The starting design is a helical minibinder of 81 residues, modelled against the putative N-acetyltransferase YsnE from Alphaproteobacteria.

Target sequence: MADSQHQISPEGASVPVSGIQISPASPAEPEAAAMIRRHLSQMAAQSPEDSCHALDGSGLEEPGVQFFLARRDGQAVAMGALKSLGGGARELKSMHTLAEARGSGAGRAMLDFLLALARREDATGIYLETGSTDDYLPSRRLYESFGFVQCGPFADYGEDPWSVFMHLDLRAAA

Starting design: NSELDRELTEEDIRRYRERLVRTIEKQGKGVDPEDVRRLIEEKLEIYDERVEELKTLREFKEFFVDLLERAFEFIEELRRR

Here is the predicted structure of the unmutated complex.
């Protein structure tokens, strides 16, 4: 009983230390559909329509797209997705945290989860496109904190003054 | 200097009015065009009335997001018919 003075970390230290549980979800579930709708509406307010690349529910149901919800106490508070690009590369899509859950770590937890998933699946890297304006500054700072660096357009994207492209090279761990 | 704290301009109002229409049209693909037209007319009426009361880009974007979210919700209802 030499460790009775120290709380054993396994009981409270699992994946849900922040109380966030992340699992695959159907974009058609009511909670997912509502969050996708809010995300699309917010993107349309923040970017010109020709520069808004957010996927709707049908886009998130396409083959090669993995969609997830983060839940706290059974309620969806964030979402995120990975889309296959070919050649082992992935695109980070549909990252959204509800306003009432910002600052809770839900967005960071989702990004951690998706990066771990990509590594487990032997992805070569993760790309993303986000907005260049101040509306998107918190997102860009989050991605930078995970080691994403700015890059040129990828896949079918072109240069766009309203867009910033970023990349995390997962091959460096080899 | 957050751009969101700047004063709402007439150019903002005009550009976002066009964006409202095009965004609803894009989201309404596959829905009865007459229903989409009526939805656009309804949302434009709300838009034109409310923007007279808004002063900053922040206030305007909060309103615009809500207006779009209500429109998208209605489109989803139309698809279930």
């Amino acid at each position: 009983m030499a460790d009775s003075q120290h709380q054993i970390s396994p009981e409270g230290a699992s994946v849900p230390v922040s109380g966030i549980q992340i699992s695959p979800a159907s974009p058609a579930e009511p909670e997912a559909a509502a969050m996708i709708r809010r995300h699309l509406s917010q993107m349309a307010a923040q970017s010109p329509e020709d520069s808004c690349h957010a996927l709707d529910g049908s886009g998130l149901e396409e083959p090669g797209v993995q969609f997830f919800l983060a839940r706290r106490d059974g309620q969806a508070v964030a979402m995120g997705a990975l889309k296959s690009l070919g050649g082992g590369a992935r695109e980070l899509k549909s990252m959204h945290t509800l306003a009432e859950a910002r600052g809770s770590g839900a967005g960071r937890a989702m990004l951690d989860f998706l990066l771990a998933l990509a590594r487990r699946e032997d992805a070569t890297g993760i790309y993303l496109e986000t907005g260049s304006t101040d509306d998107y500054l918190p997102s860009r700072r989050l991605y930078e904190s995970f080691g994403f660096v700015q890059c040129g357009p990828f896949a079918d994207y072109g240069e766009d003054p309203w867009s910033v492209f970023m990349h995390l090279d997962l091959r460096a761990a080899a | 200097n957050s751009e969101l704290d700047r004063e709402l301009t007439e150019e903002d109002i005009r550009r976002y009015r066009e964006r409202l229409v095009r965004t609803i049209e894009k989201q309404g693909k596959g829905v009865d065009p007459e229903d989409v037209r009526r939805l656009i007319e309804e949302k434009l009426e709300i838009y034109d009335e409310r923007v007279e009361e808004l002063k900053t880009l922040r206030e305007f974007k909060e309103f615009f997001v809500d207006l779009l979210e209500r429109a998208f919700e209605f489109i989803e209802e139309l698809r279930r018919r």

The binder's third helix lies along the target helix that carries R37 to A45. Binder F64, V65, L68 and F72 form a nonpolar strip against target L40, S41, Q42 and A45, with F72 and E73 also touching target R37. Around this strip, binder K61, E69 and E76 form salt bridges with target D135, R38 and R37, respectively. From the first helix, binder Y16 meets target A45, R19 hydrogen-bonds to the backbone of target A44 and S47, and R22 pairs with target E49. All structures, and all judgements of whether binding rises, falls or holds, are computed rather than measured.

Under the variant with Y to I at position 16, interaction with the target is predicted to be strongly disfavoured. Binder Y16 rests against target A45 and hydrogen-bonds to its backbone, whereas I16 keeps no lasting contact. The shorter, branched side chain probably cannot span the distance that the ring covers. The starting design remains the best design so far.

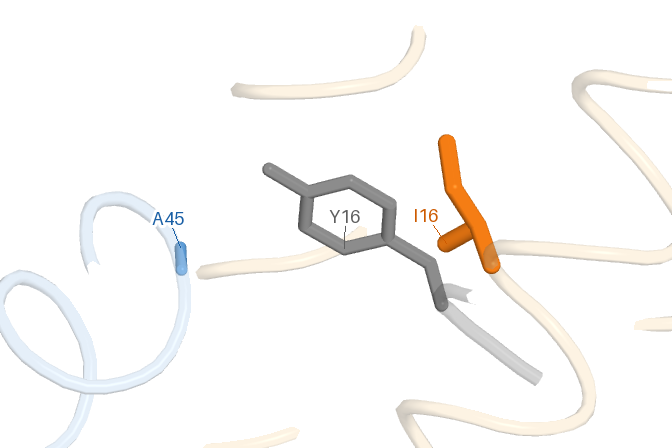
Y to I at position 16 beside target A45, with the old side chain in gray, the new one in orange and target residues in blue. Each close-up shows one of several predicted models, with close polar atoms joined by dashes; the description keeps to bonds found in a majority of the models.

With E to I at position 69, the binder is likely much looser than the best design so far. In the third helix, E69 lies against target R37 and R38, forms a salt bridge with R38, and hydrogen-bonds through its own backbone to target S41. The variant cannot be placed reliably on the target. A plausible cause is that isoleucine offers the arginines no countercharge, and the replacement is dropped.

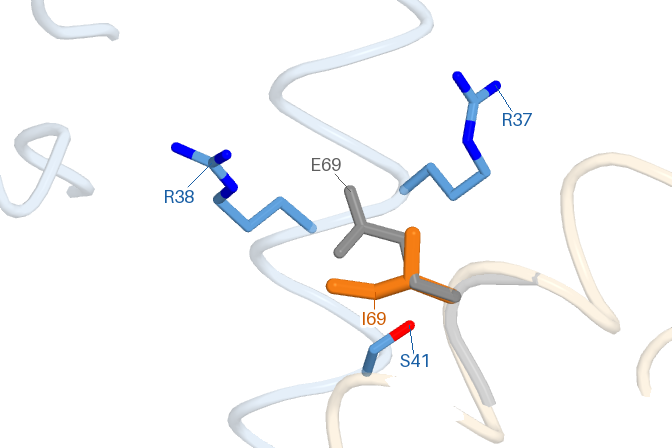
E to I at position 69 near target R37, R38 and S41, with the variant laid onto the earlier design's pose.

After E to I at position 76, the binder is predicted to hold the target far more loosely. Binder E76, further along the same helix, touches target R37 and pairs with its charge. With I76, no dependable binding arrangement emerges. This suggests that a nonpolar side chain is a poor substitute for the acid beside R37, so E76 stays.

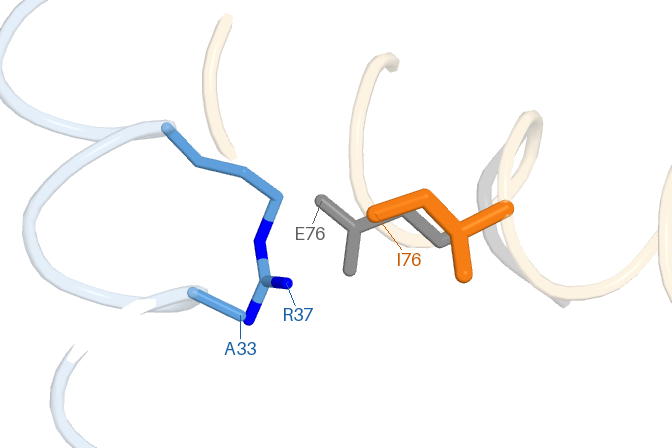
E to I at position 76, with target A33 and R37.

For the variant with Y to F at position 16, binding probably improves. Binder F16 still rests against target A45, although removing the hydroxyl removes the hydrogen bond to its backbone. Read alongside the isoleucine result, this implies that the ring's reach and flat surface matter more than that bond. A hydroxyl must shed water to enter an interface, a cost the bond may not repay. The F16 variant becomes the best design so far.

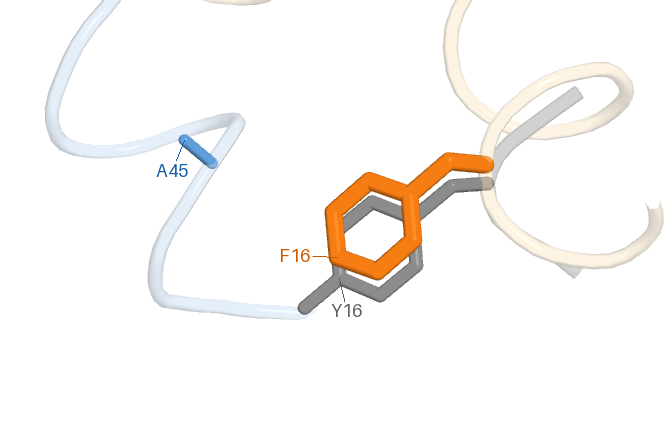
Y to F at position 16, with target A45.

Under F to R at position 72, the modelled interaction is heavily disfavoured. In the third helix, F72 covers target R37, L40 and S41, but the arginine variant finds no convincing position on the target. The replacement would put a positive charge next to both the positive R37 and the nonpolar L40, which probably suits neither. It is not kept.

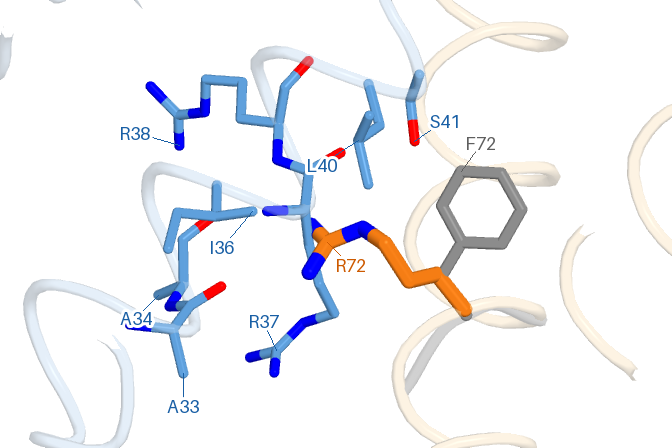
F to R at position 72, laid onto the earlier design's pose, with target residues including R37, L40 and S41.

With F to V at position 72, the binder is likely looser than the best design so far. V72 retains the contact with target R37 but loses L40 and S41. Elsewhere, binder R19 settles against target A44 and E49, and binder E73 gains a salt bridge with R37, yet these additions do not appear to compensate. Valine is nonpolar but seems too short for this site, and F72 stays.

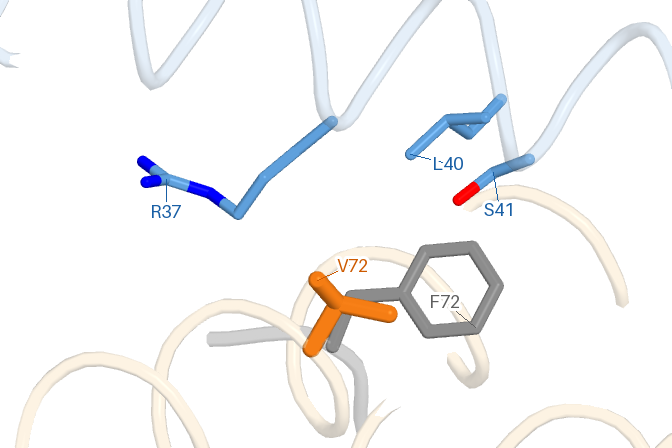
F to V at position 72, with target R37, L40 and S41.

After Q to L at position 27, the binder is expected to bind much more loosely. Binder Q27, in the first helix, only grazes target L40 and D56. L27 makes no persistent contact, while binder E73 again gains a salt bridge with target R37. These small changes do not explain so large a loss. The replacement is discarded.

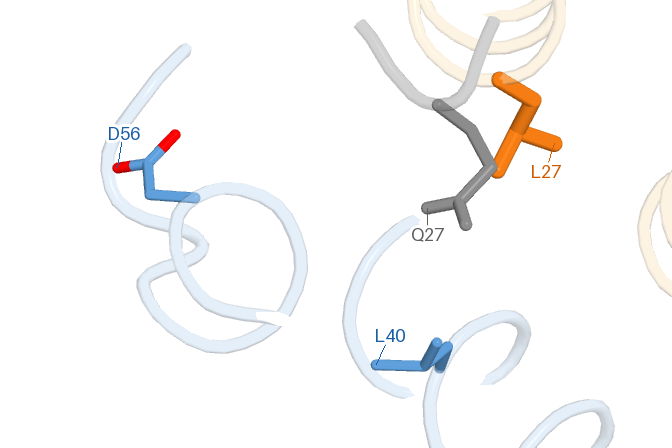
Q to L at position 27, with target L40 and D56.

For the variant with E to D at position 76, predicted binding improves. Binder D76 preserves the salt bridge with target R37 while giving up the packing that glutamate made against it. Charge therefore seems to be the useful feature here, consistent with the isoleucine result. The shorter acid may also lose less freedom of movement when it pairs. The best design so far now carries F16 and D76.

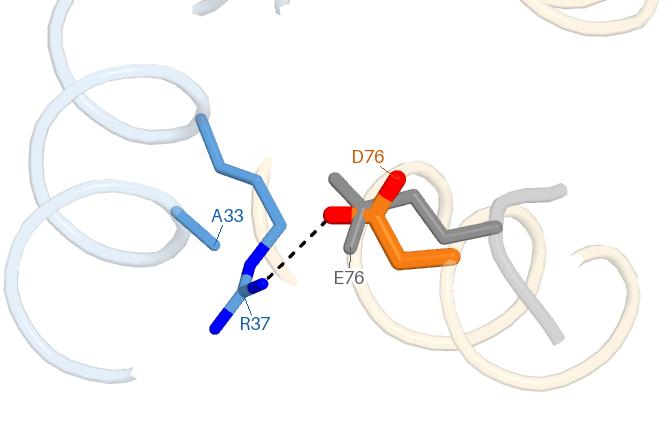
E to D at position 76, with target A33 and R37.

Under E to P at position 7, interaction with the target is predicted to be essentially unaffected. This position lies in a binder loop, and neither side chain engages the target in a sustained way. Proline restricts the backbone, which the loop appears to tolerate without benefit. The replacement is not carried forward.

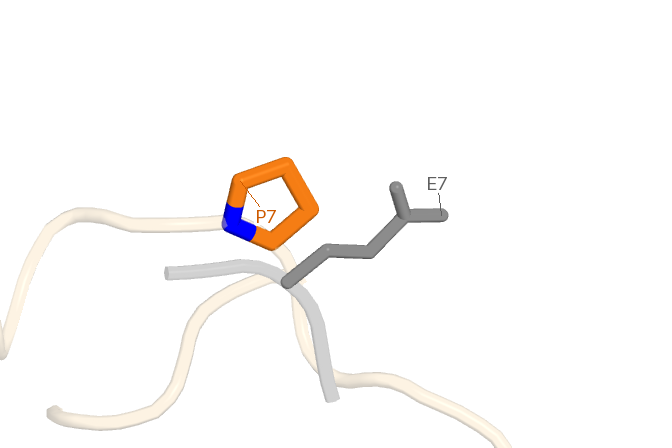
E to P at position 7, with no target residue close enough to be drawn.

With E to K at position 73, the binder is likely on par with the best design so far. Both side chains lie against target R37 from the third helix, despite their opposite charges. The contact probably depends on the hydrocarbon stem they share, with the charged tip free to point toward water. E73 is retained.

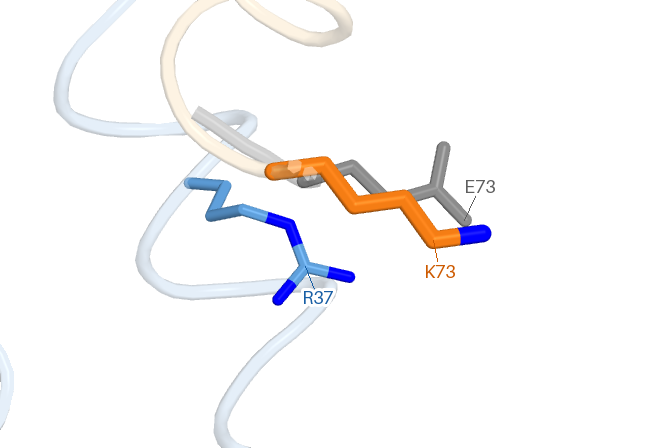
E to K at position 73, with target R37.

After V to H at position 65, the binder is predicted to bind far more weakly. In the best design so far, V65 sits in the third helix against target R38, S41 and Q42. The histidine variant has no well-defined placement on the target. Its larger, more polar ring may not fit where the two helices meet, and V65 stays.

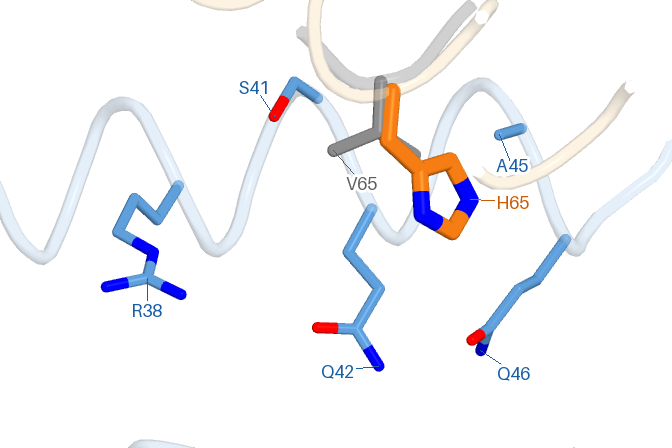
V to H at position 65, with target residues including R38, S41 and Q42.

For the variant with F to L at position 72, binding probably improves. Binder L72 keeps the contacts with target R37 and L40 and gives up S41, while binder R19 gains contact with target A44 and E49. The same R19 contacts accompany valine, so they are unlikely to account for the gain alone. Leucine seems long enough to reach L40, which valine misses, and may fit more easily than the rigid ring. L72 joins F16 and D76 in the best design so far.

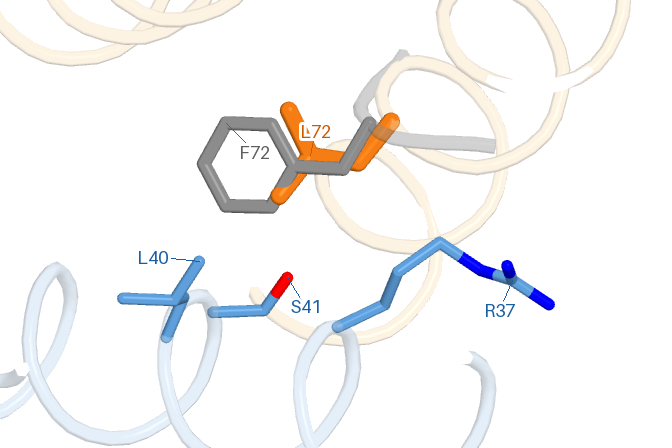
F to L at position 72, with target R37, L40 and S41.

Under D to P at position 76, the computed interaction is disfavoured. The salt bridge from binder D76 to target R37 disappears, and P76 forms no regular contact in its place. Proline can also distort a helix, but the lost charge is the feature it shares with isoleucine at this position. D76 is kept.

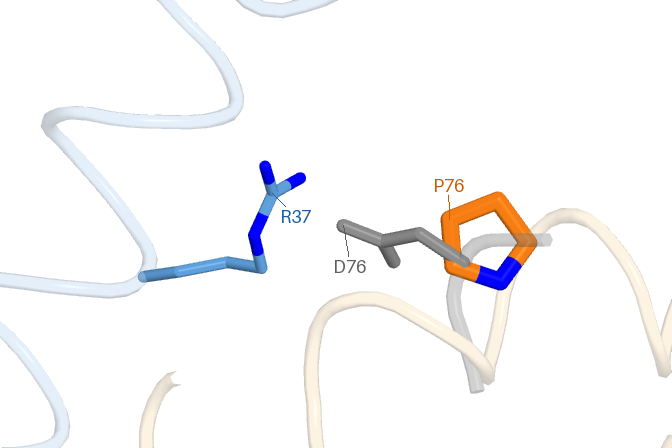
D to P at position 76, with target R37.

With V to D at position 65, the binder is likely much looser than the best design so far. Where binder V65 nestles against target R38, S41 and Q42, aspartate leaves the position of the whole binder uncertain. Although R38 is close, an acid here would probably be partly buried and costly to strip of water. Together with histidine, this points to a need for a compact nonpolar side chain, and V65 remains.

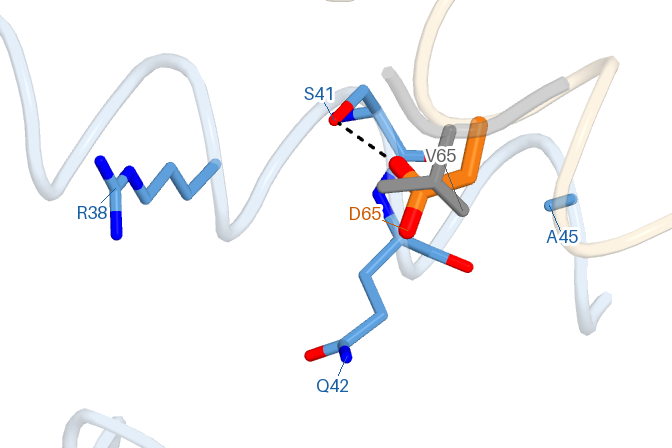
V to D at position 65, with target R38, S41, Q42 and A45.

After L to K at position 4, the binder is expected to bind about as well as the best design so far. Binder L4, in a loop, only brushes target D135, whereas K4 forms a salt bridge with it. An exposed ion pair from a mobile loop may be worth little, particularly as binder K61 already pairs with D135. The replacement is not adopted.

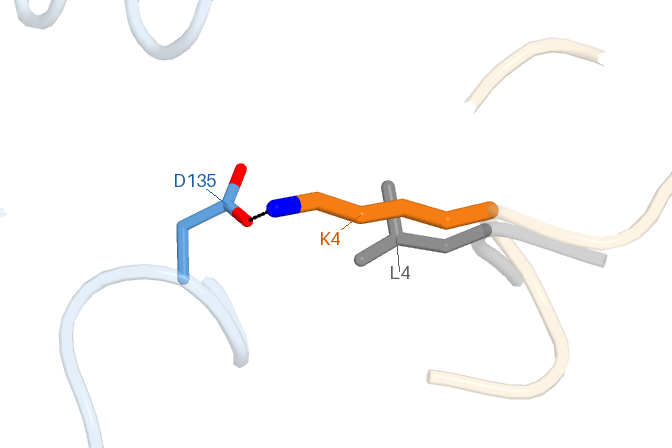
L to K at position 4, with target D135.

The best design overall combines Y to F at position 16, F to L at position 72 and E to D at position 76. Its interface is modelled with confidence, and it is predicted to bind far better than the starting design.

Final design: NSELDRELTEEDIRRFRERLVRTIEKQGKGVDPEDVRRLIEEKLEIYDERVEELKTLREFKEFFVDLLERALEFIDELRRR

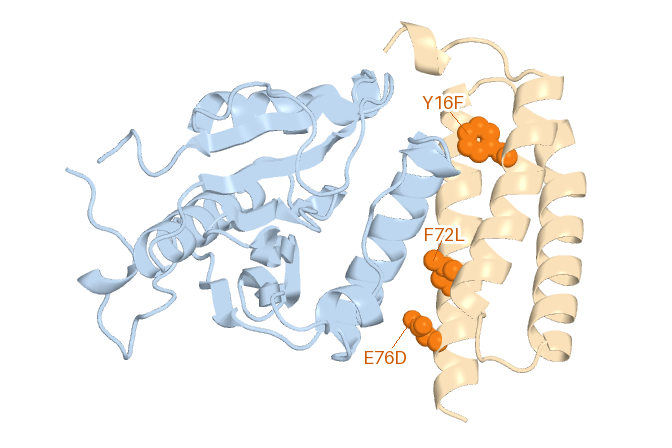
The final complex, with the target in pale blue, the binder in pale orange and the side chains that differ from the start as orange spheres.

For this target, the predictions favour nonpolar side chains of well-matched size along the R37 to A45 helix, with acids facing its arginines. On the binder, this means an aromatic ring at position 16, preferably phenylalanine, against target A45; a compact valine at 65; and leucine at 72, reaching target L40. Glutamate at 69 pairs with target R38, and an acid at 76, preferably aspartate, pairs with target R37. Binder R19, R22, K61, F64 and L68 also support the modelled interface, although none is tested by replacement.

The predictions disfavour removing either acid, placing polar or charged groups at 65, putting arginine at 72, and using short, branched side chains at 16 or 72. They also favour keeping Q27 over leucine, for reasons the contacts leave unclear. Positions 4, 7 and 73 tolerate the replacements tried, and an extra salt bridge at the edge of the interface does not by itself improve predicted binding.